Interviewer: An arginine sits beside a glutamate on an exposed sheet of our target, bacterial ribosomal RNA small subunit methyltransferase G.

The target's sequence is: MHLNGRRVSRETQERLEHFVALFQKWARSINLTAPSTLDDAWNRHIADSAQIFQLQPAPFIWVDLGSGGGFPGVVTAILLAELGDGWVHLIESNHKKAAFLRTALRETGGRGSIHAIRIEDAPSIVENCDFVSARALADLGRLLAYVEPWALRNADLRAYFHKGRDYRAEIEKAHGGWGFDLLEHKSAVEQDSVVLEIFNLQRVA

The starting 71-residue minibinder is: MSLLELLARLLKDFVIAFFKRVFGIELEPVYVAPRQRRGFPDTDSYELRFFFRREGKTYSLTVVLEVPRRR

A model of the two together, with the target as the first chain:
Amino acid sequence: MHLNGRRVSRETQERLEHFVALFQKWARSINLTAPSTLDDAWNRHIADSAQIFQLQPAPFIWVDLGSGGGFPGVVTAILLAELGDGWVHLIESNHKKAAFLRTALRETGGRGSIHAIRIEDAPSIVENCDFVSARALADLGRLLAYVEPWALRNADLRAYFHKGRDYRAEIEKAHGGWGFDLLEHKSAVEQDSVVLEIFNLQRVA
Amino acid sequence: MSLLELLARLLKDFVIAFFKRVFGIELEPVYVAPRQRRGFPDTDSYELRFFFRREGKTYSLTVVLEVPRRR
């Protein structure tokens, strides 16, 4: 199978399909945000999440903020399992969502662990990571504040954020309090959406 | 497509061919993307990223193309 033009094994495809089935099963009982029920929409949702890992397709240590229903965090964990190395720390303070994420990782064999804690407390539990990801969790300035503790410990840290069509306004606003380098990657599946890759983060004094 | 973007994509193909011919390394291209650098307002730039595997390990190569903006 191909995902955003890159091969994944048949086993990885099956693990991703299993994750989708688990998400659908749990979605109504624990108030997960459900994408469209059309098969094409689910494939796009997986592809959109996979794009973040595919910008760094190697065994690294990730932190996924506000993991929710597992997009992108569980998808990243499954793709790392194909590589046989690397790890994802999923941060989700809602206990019902955390329980879902634990079940999802266990049943899919994804390489990751769930921390049922507030994002502000995550840097004291997960001291080191290579990359941080988040999907539509907060405005960019707030996301950068969450990332800063890890950026101070790792000068090479890169953060990856899914953003919608208003992302240029968010970048401009964030520069009011933050300096950073930026790459804009067009979404592989949704027009007008982007993945922002941010590094060399500094708070403006 | 801008001229700089075209040059960045040609550079991608050159880097792949060069590493194969000179080092026997098969680079996998990951992206060619415009880069905005803090503190360099007078330049336009693109970042190219590649990965390769060797003896069960994955390595990355990053190449940055930067040119002055015309005045």
């Amino acid at each position: 199978m191909h995902l955003n033009g890159r091969r994944v094994s048949r086993e990885t495809q099956e693990r991703l399909e299993h994750f989708v089935a688990l998400f659908q099963k749990w979605a109504r009982s624990i108030n997960l945000t459900a994408p469209s029920t059309l098969d094409d929409a689910w494939n796009r949702h997986i592809a959109d999440s996979a794009q973040i890992f595919q910008l760094q397709p190697a065994p690294f240590i990730w932190v996924d903020l506000g993991s929710g229903g597992g997009f992108p965090g569980v998808v990243t964990a499954i793709l790392l399992a194909e590589l046989g190395d690397g790890w994802v720390h999923l941060i989700e303070s809602n206990h019902k969502k955390a329980a879902f994420l634990r079940t999802a990782l266990r049943e899919t064999g994804g390489r990751g662990s769930i921390h049922a804690i507030r994002i502000e407390d995550a840097p004291s539990i997960v001291e080191n990571c290579d990359f941080v990801s988040a999907r539509a969790l907060a405005d960019l300035g707030r996301l950068l504040a969450y990332v800063e503790p890890w950026a101070l410990r790792n000068a090479d840290l890169r953060a990856y954020f899914h953003k919608g069509r208003d992302y240029r306004a968010e970048i401009e606003k964030a520069h009011g309090g933050w300096g950073f380098d930026l790459l804009e990657h067009k979404s592989a599946v949704e027009q007008d959406s982007v993945v922002l890759e941010i590094f060399n983060l500094q708070r403006v004094a | 497509m801008s001229l700089l973007e075209l040059l960045a994509r040609l550079l991608k193909d050159f880097v792949i061919a060069f590493f194969k011919r000179v080092f026997g390394i098969e680079l996998e291209p990951v992206y060619v993307a415009p880069r905005q650098r803090r503190g360099f307002p007078d330049t336009d730039s693109y970042e190219l990223r590649f990965f390769f595997r060797r003896e069960g390990k994955t390595y990355s190569l990053t190449v940055v193309l930067e040119v002055p903006r015309r005045r």

How should we read its mutants?

Designer: Edited residues are the binder's, and the partners they touch are the target's. All structures and outcomes are computed, so they would need confirming by experiment.

Interviewer: In V30R+R49W, the original valine touches L55 and P57 and makes a backbone hydrogen bond to R6, while the arginine meets Q56 and pairs with E197. Does this mutant retain, exceed or fall short of the starting binding?

Designer: It is predicted to fall far short, with no reliable placement on the target. Losing both a nonpolar contact and a salt bridge may be why.

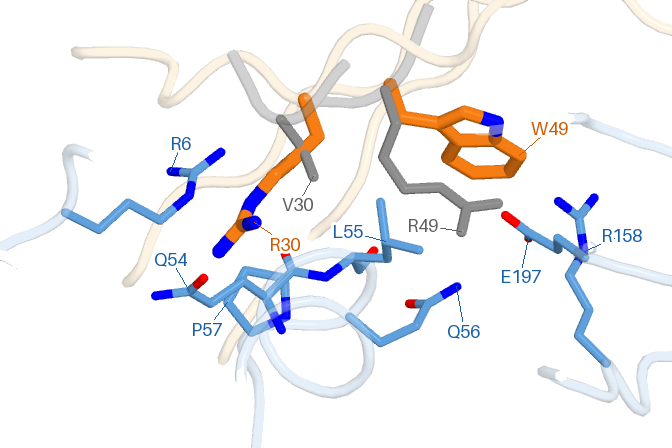
V30R+R49W is overlaid on the earlier pose, with old side chains gray, new ones orange, and target residues including L55, P57 and E197 blue. Each close-up shows one of several predicted models, with close polar atoms joined by dashes; only those that persist from model to model count as bonds in the text.

Interviewer: Binder E47 forms a salt bridge with R158, and F51 lies against Q56, P57, A58 and F60. Is E47Y+F51L harmful or helpful?

Designer: Harmful, by prediction. The pose becomes uncertain, perhaps because tyrosine cannot balance the charge of target R158.

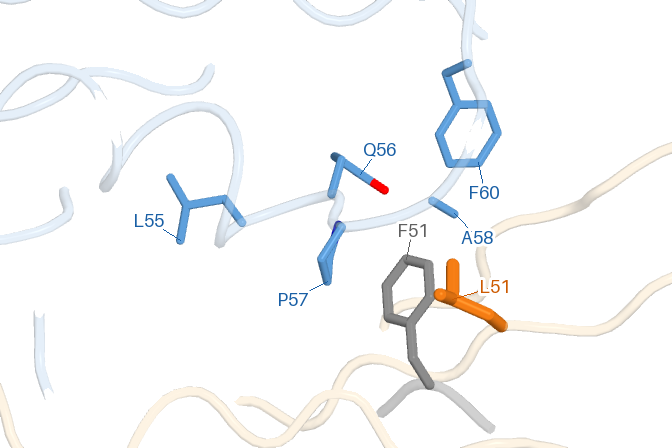
F51L is shown with target Q56, P57, A58 and F60.

Interviewer: Binder R35 pairs with D181 and rests on L183 and F199, while R49 pairs with E197. Is binding gained or reduced with R35Y+R49E?

Designer: Greatly reduced in the model, with no dependable pose. Both positive charges go, and target E197 would probably repel the new glutamate.

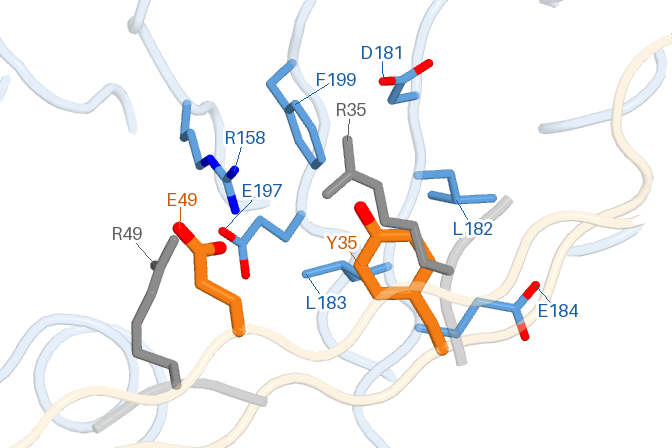
R35Y+R49E is overlaid on the earlier pose near target D181, L183 and E197.

Interviewer: E47D+R49K keeps the charges that pair with target R158 and E197. Does it outperform the running best?

Designer: No, it is expected to underperform badly. No clear complex emerges, suggesting that reach and shape matter as well as charge.

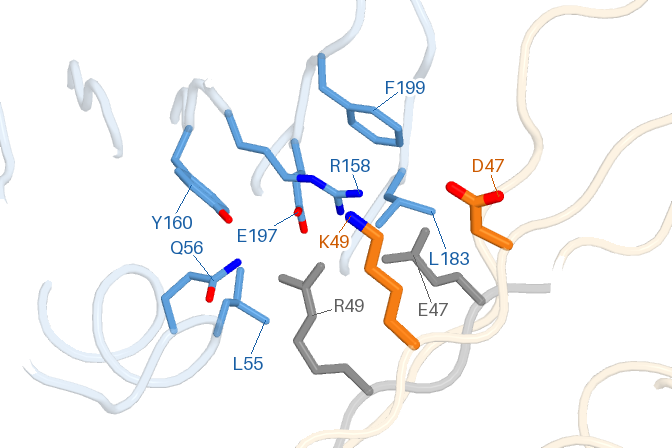
E47D+R49K is overlaid on the earlier pose near target R158 and E197.

Interviewer: On the binder's second strand, R38 touches only G179, and on its fourth, S60 has no steady partner. Does R38Y+S60A retain, exceed or fall short of the running best?

Designer: It far exceeds it in predicted binding and becomes the running best. Y38 nestles against I171, H175, F180 and L182, with a backbone hydrogen bond to F180. A60 only grazes A58 and F60, and binder R35 loses its salt bridge. The ring covering a largely nonpolar patch probably explains the gain, though neither edit appears alone.

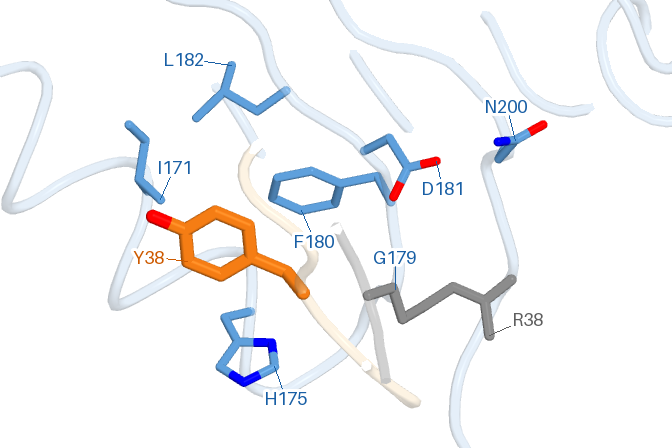
R38Y is shown with target I171, H175, F180 and L182.

Interviewer: Binder F51 now rests on P57, and Y59 skims A58. Is F51V+Y59W harmful or helpful?

Designer: Neither; the prediction is roughly neutral, so the running best stands. Valine still reaches P57 and tryptophan still skims A58, suggesting that bulk adds little at either position.

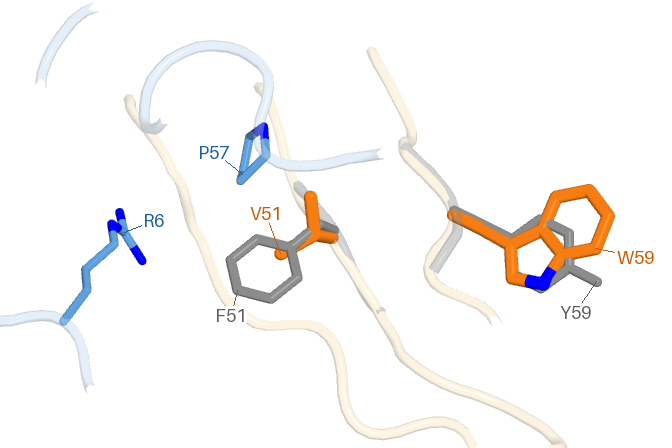
F51V+Y59W is shown with target R6 and P57.

Interviewer: Y38T+E47Q replaces the ring on that nonpolar patch and the acid paired with target R158. Is binding gained or reduced?

Designer: Predicted binding is sharply reduced, and the binder finds no convincing position. Threonine presumably covers too little surface, and glutamine cannot form a salt bridge.

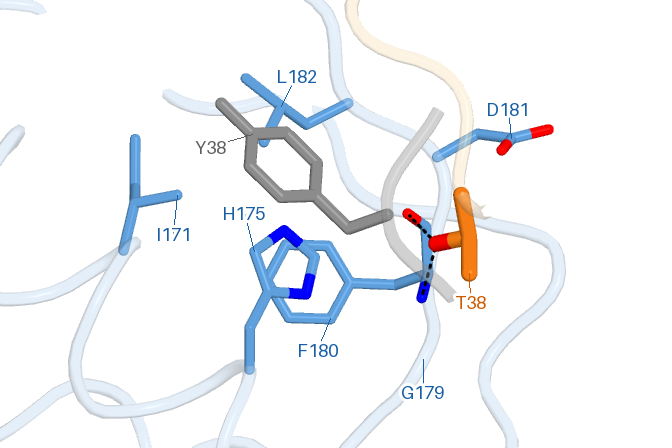
Y38T is shown with target I171, H175, F180 and L182.

Interviewer: On the binder's first strand, E28 brushes R6, while Y31 contacts L55, L183 and H185 and hydrogen-bonds to E197. Does E28K+Y31S outperform the running best?

Designer: No, it underperforms in the model. K28 has no steady partner, and S31 scarcely reaches L55 and H185. Lost packing may contribute, as may a positive charge near target R6.

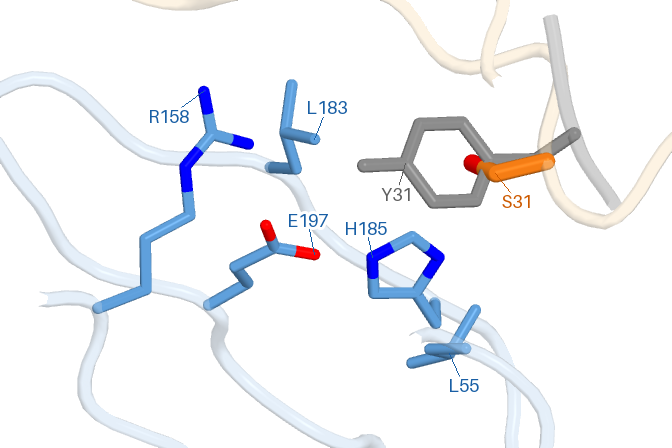
Y31S is shown with target L55, L183, H185 and E197.

Interviewer: Y38I+E47Y also replaces the ring against target F180 and the partner of target R158. Does it retain, exceed or fall short of the running best?

Designer: Its computed binding falls far short. I38 keeps most of the ring's contacts but loses L182, and Y47 lies on L183 and F199 without a salt bridge. That packing apparently cannot repay the losses.

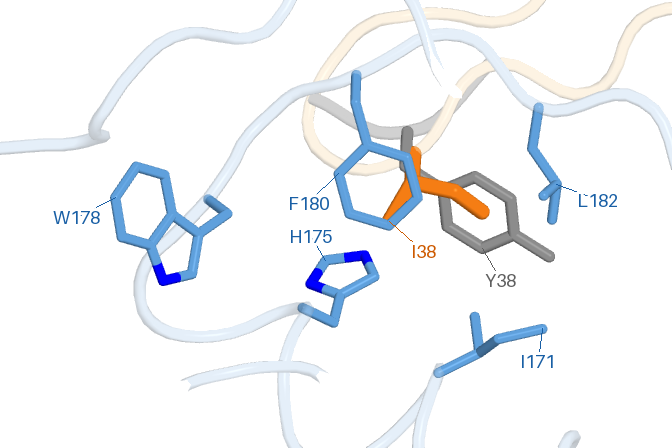
Y38I is shown with target I171, H175, F180 and L182.

Interviewer: Binder P34 lightly touches L182 and L183, and R37 pairs with D181. Is P34V+R37K harmful or helpful?

Designer: Very harmful, by prediction, leaving no trustworthy pose. Proline may shape the approach to the binder's second strand, or lysine may pair less well than arginine.

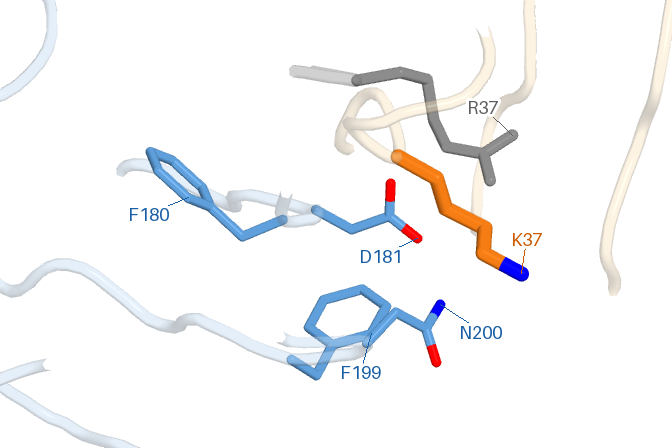
R37K is overlaid on the earlier pose near target D181 and F199.

Interviewer: P34A+G39E changes that proline and a loop glycine that grazes H175 and G179. Is binding gained or reduced?

Designer: Heavily reduced in the model, again without a settled pose. Such faint contacts hardly explain it, but proline and glycine have unusual backbone preferences that this stretch may need.

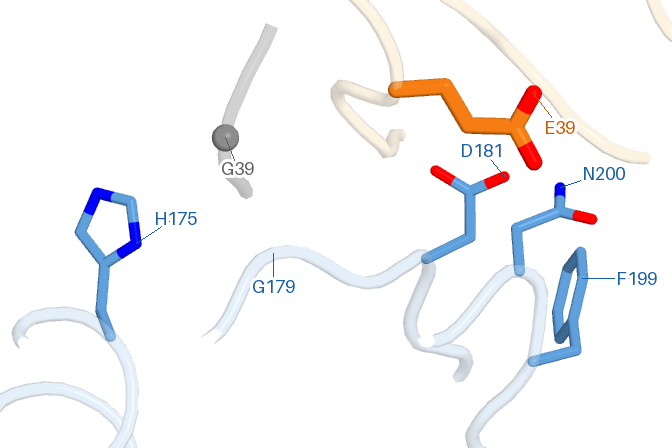
G39E is overlaid on the earlier pose near target H175, G179 and D181.

Interviewer: Y31T+A60I replaces the ring on target L55, L183 and H185, and the alanine just reaching target A58 and F60. Does it outperform the running best?

Designer: Yes, it is predicted to, and it becomes the running best. T31 keeps only H185, while I60 fits against P57, A58 and F60. Fuller nonpolar contact with that target loop plausibly outweighs the lost ring, although the two effects aren't separated.

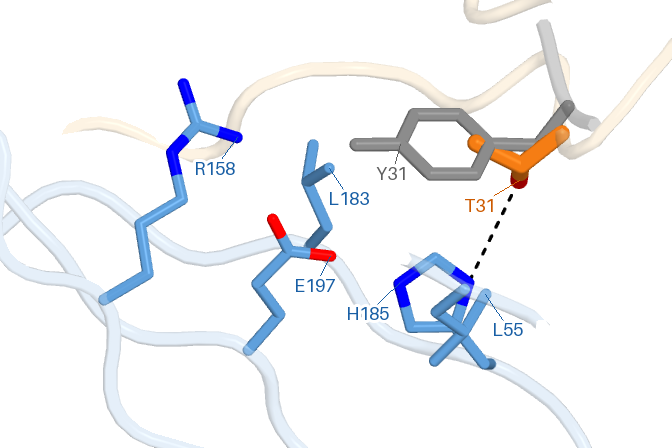
Y31T is shown with target L55, L183 and H185.

Interviewer: G39K+I60L changes that isoleucine on the target loop and the glycine brushing H175. Does it retain, exceed or fall short of the running best?

Designer: It falls short in predicted binding. L60 keeps the same partners, and K39 hydrogen-bonds to Q202. However, binder Y38 loses I171, L182 and its backbone bond to F180, so replacing glycine may displace its neighbour.

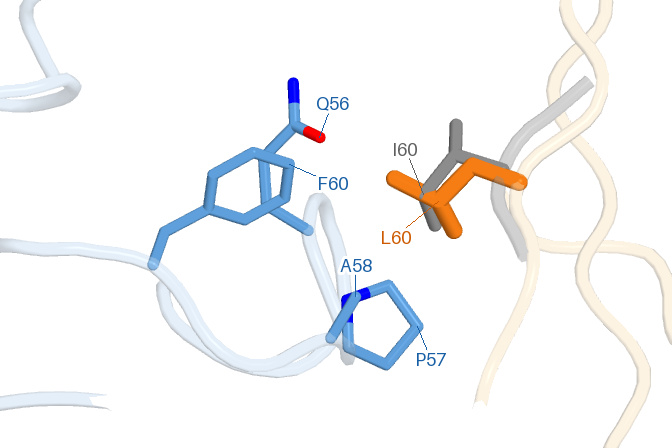
I60L is shown with target P57, A58 and F60.

Interviewer: Binder Y38 covers its nonpolar patch, and R53 hydrogen-bonds to the backbone of P57. Is Y38T+R53Y harmful or helpful?

Designer: Strongly harmful in the model. T38 hydrogen-bonds to F180 and D181 but gives up the ring's packing, and Y53 has no lasting contact. Polar bonds seem a poor substitute for covering that patch.

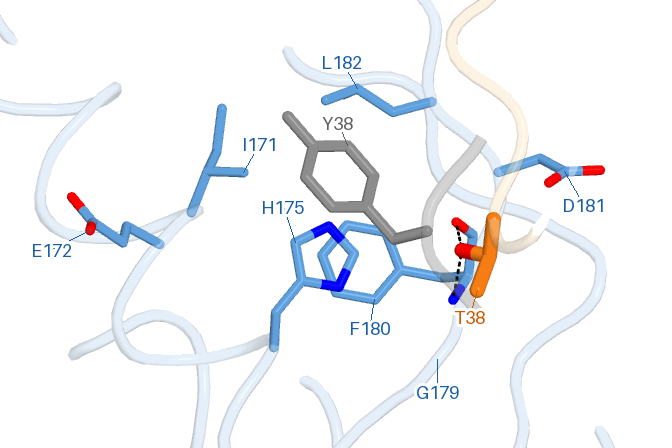
Y38T is shown with target I171, H175, F180 and D181.

Interviewer: Binder E47 pairs with R158, while R49 pairs with E197, touches Q56 and bonds to the backbone of L55. Is binding gained or reduced with E47F+R49K?

Designer: Expected binding is greatly reduced. F47 rests on L183 and F199, and K49 keeps the E197 bridge but loses L55 and Q56. Target R158 is left near a positive lysine without the binder's acid, which is probably costly.

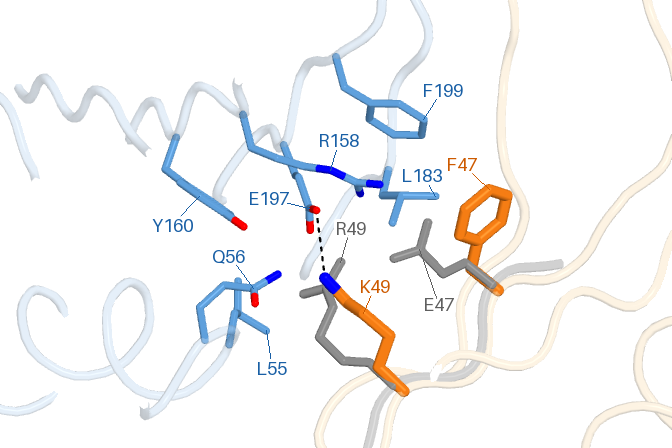
E47F+R49K is shown with target R158, L183, E197 and F199.

Interviewer: Which design ranks highest overall?

Designer: The one carrying Y31T+R38Y+S60I, predicted to bind far better than the start, with a confidently modelled interface.

Its sequence is: MSLLELLARLLKDFVIAFFKRVFGIELEPVTVAPRQRYGFPDTDSYELRFFFRREGKTYILTVVLEVPRRR

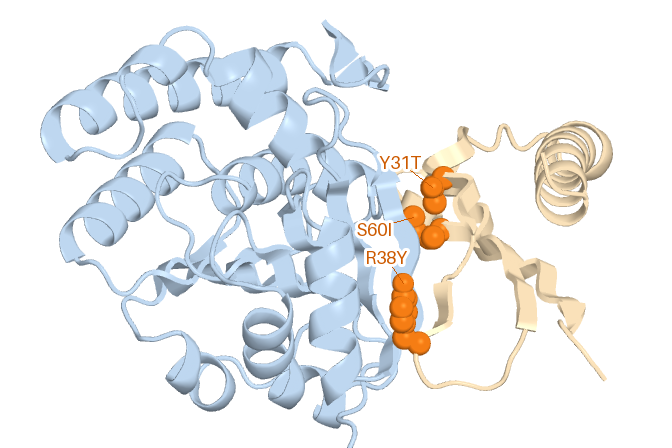
The whole final complex shows the target in pale blue and the binder in pale orange, with side chains that differ from the start as orange spheres.

Interviewer: What does this target want from a binder?

Designer: The predictions favor nonpolar contacts on either side of a charged centre. Tyrosine at binder position 38 covers I171, H175, F180 and L182, and isoleucine at 60 covers P57, A58 and F60. Between them, binder E47 and R49 pair with target R158 and E197. Along the target's sheet edge, binder Q36 and Y38 make backbone hydrogen bonds, and R37 pairs with D181.

Smaller side chains appear acceptable in places, such as threonine at binder position 31 or valine at 51. The predictions also favor keeping binder P34 and G39, and disfavor shrinking Y38 or altering E47 and R49, even with their charges preserved. Since every mutant carries two edits, each single-position preference remains an inference.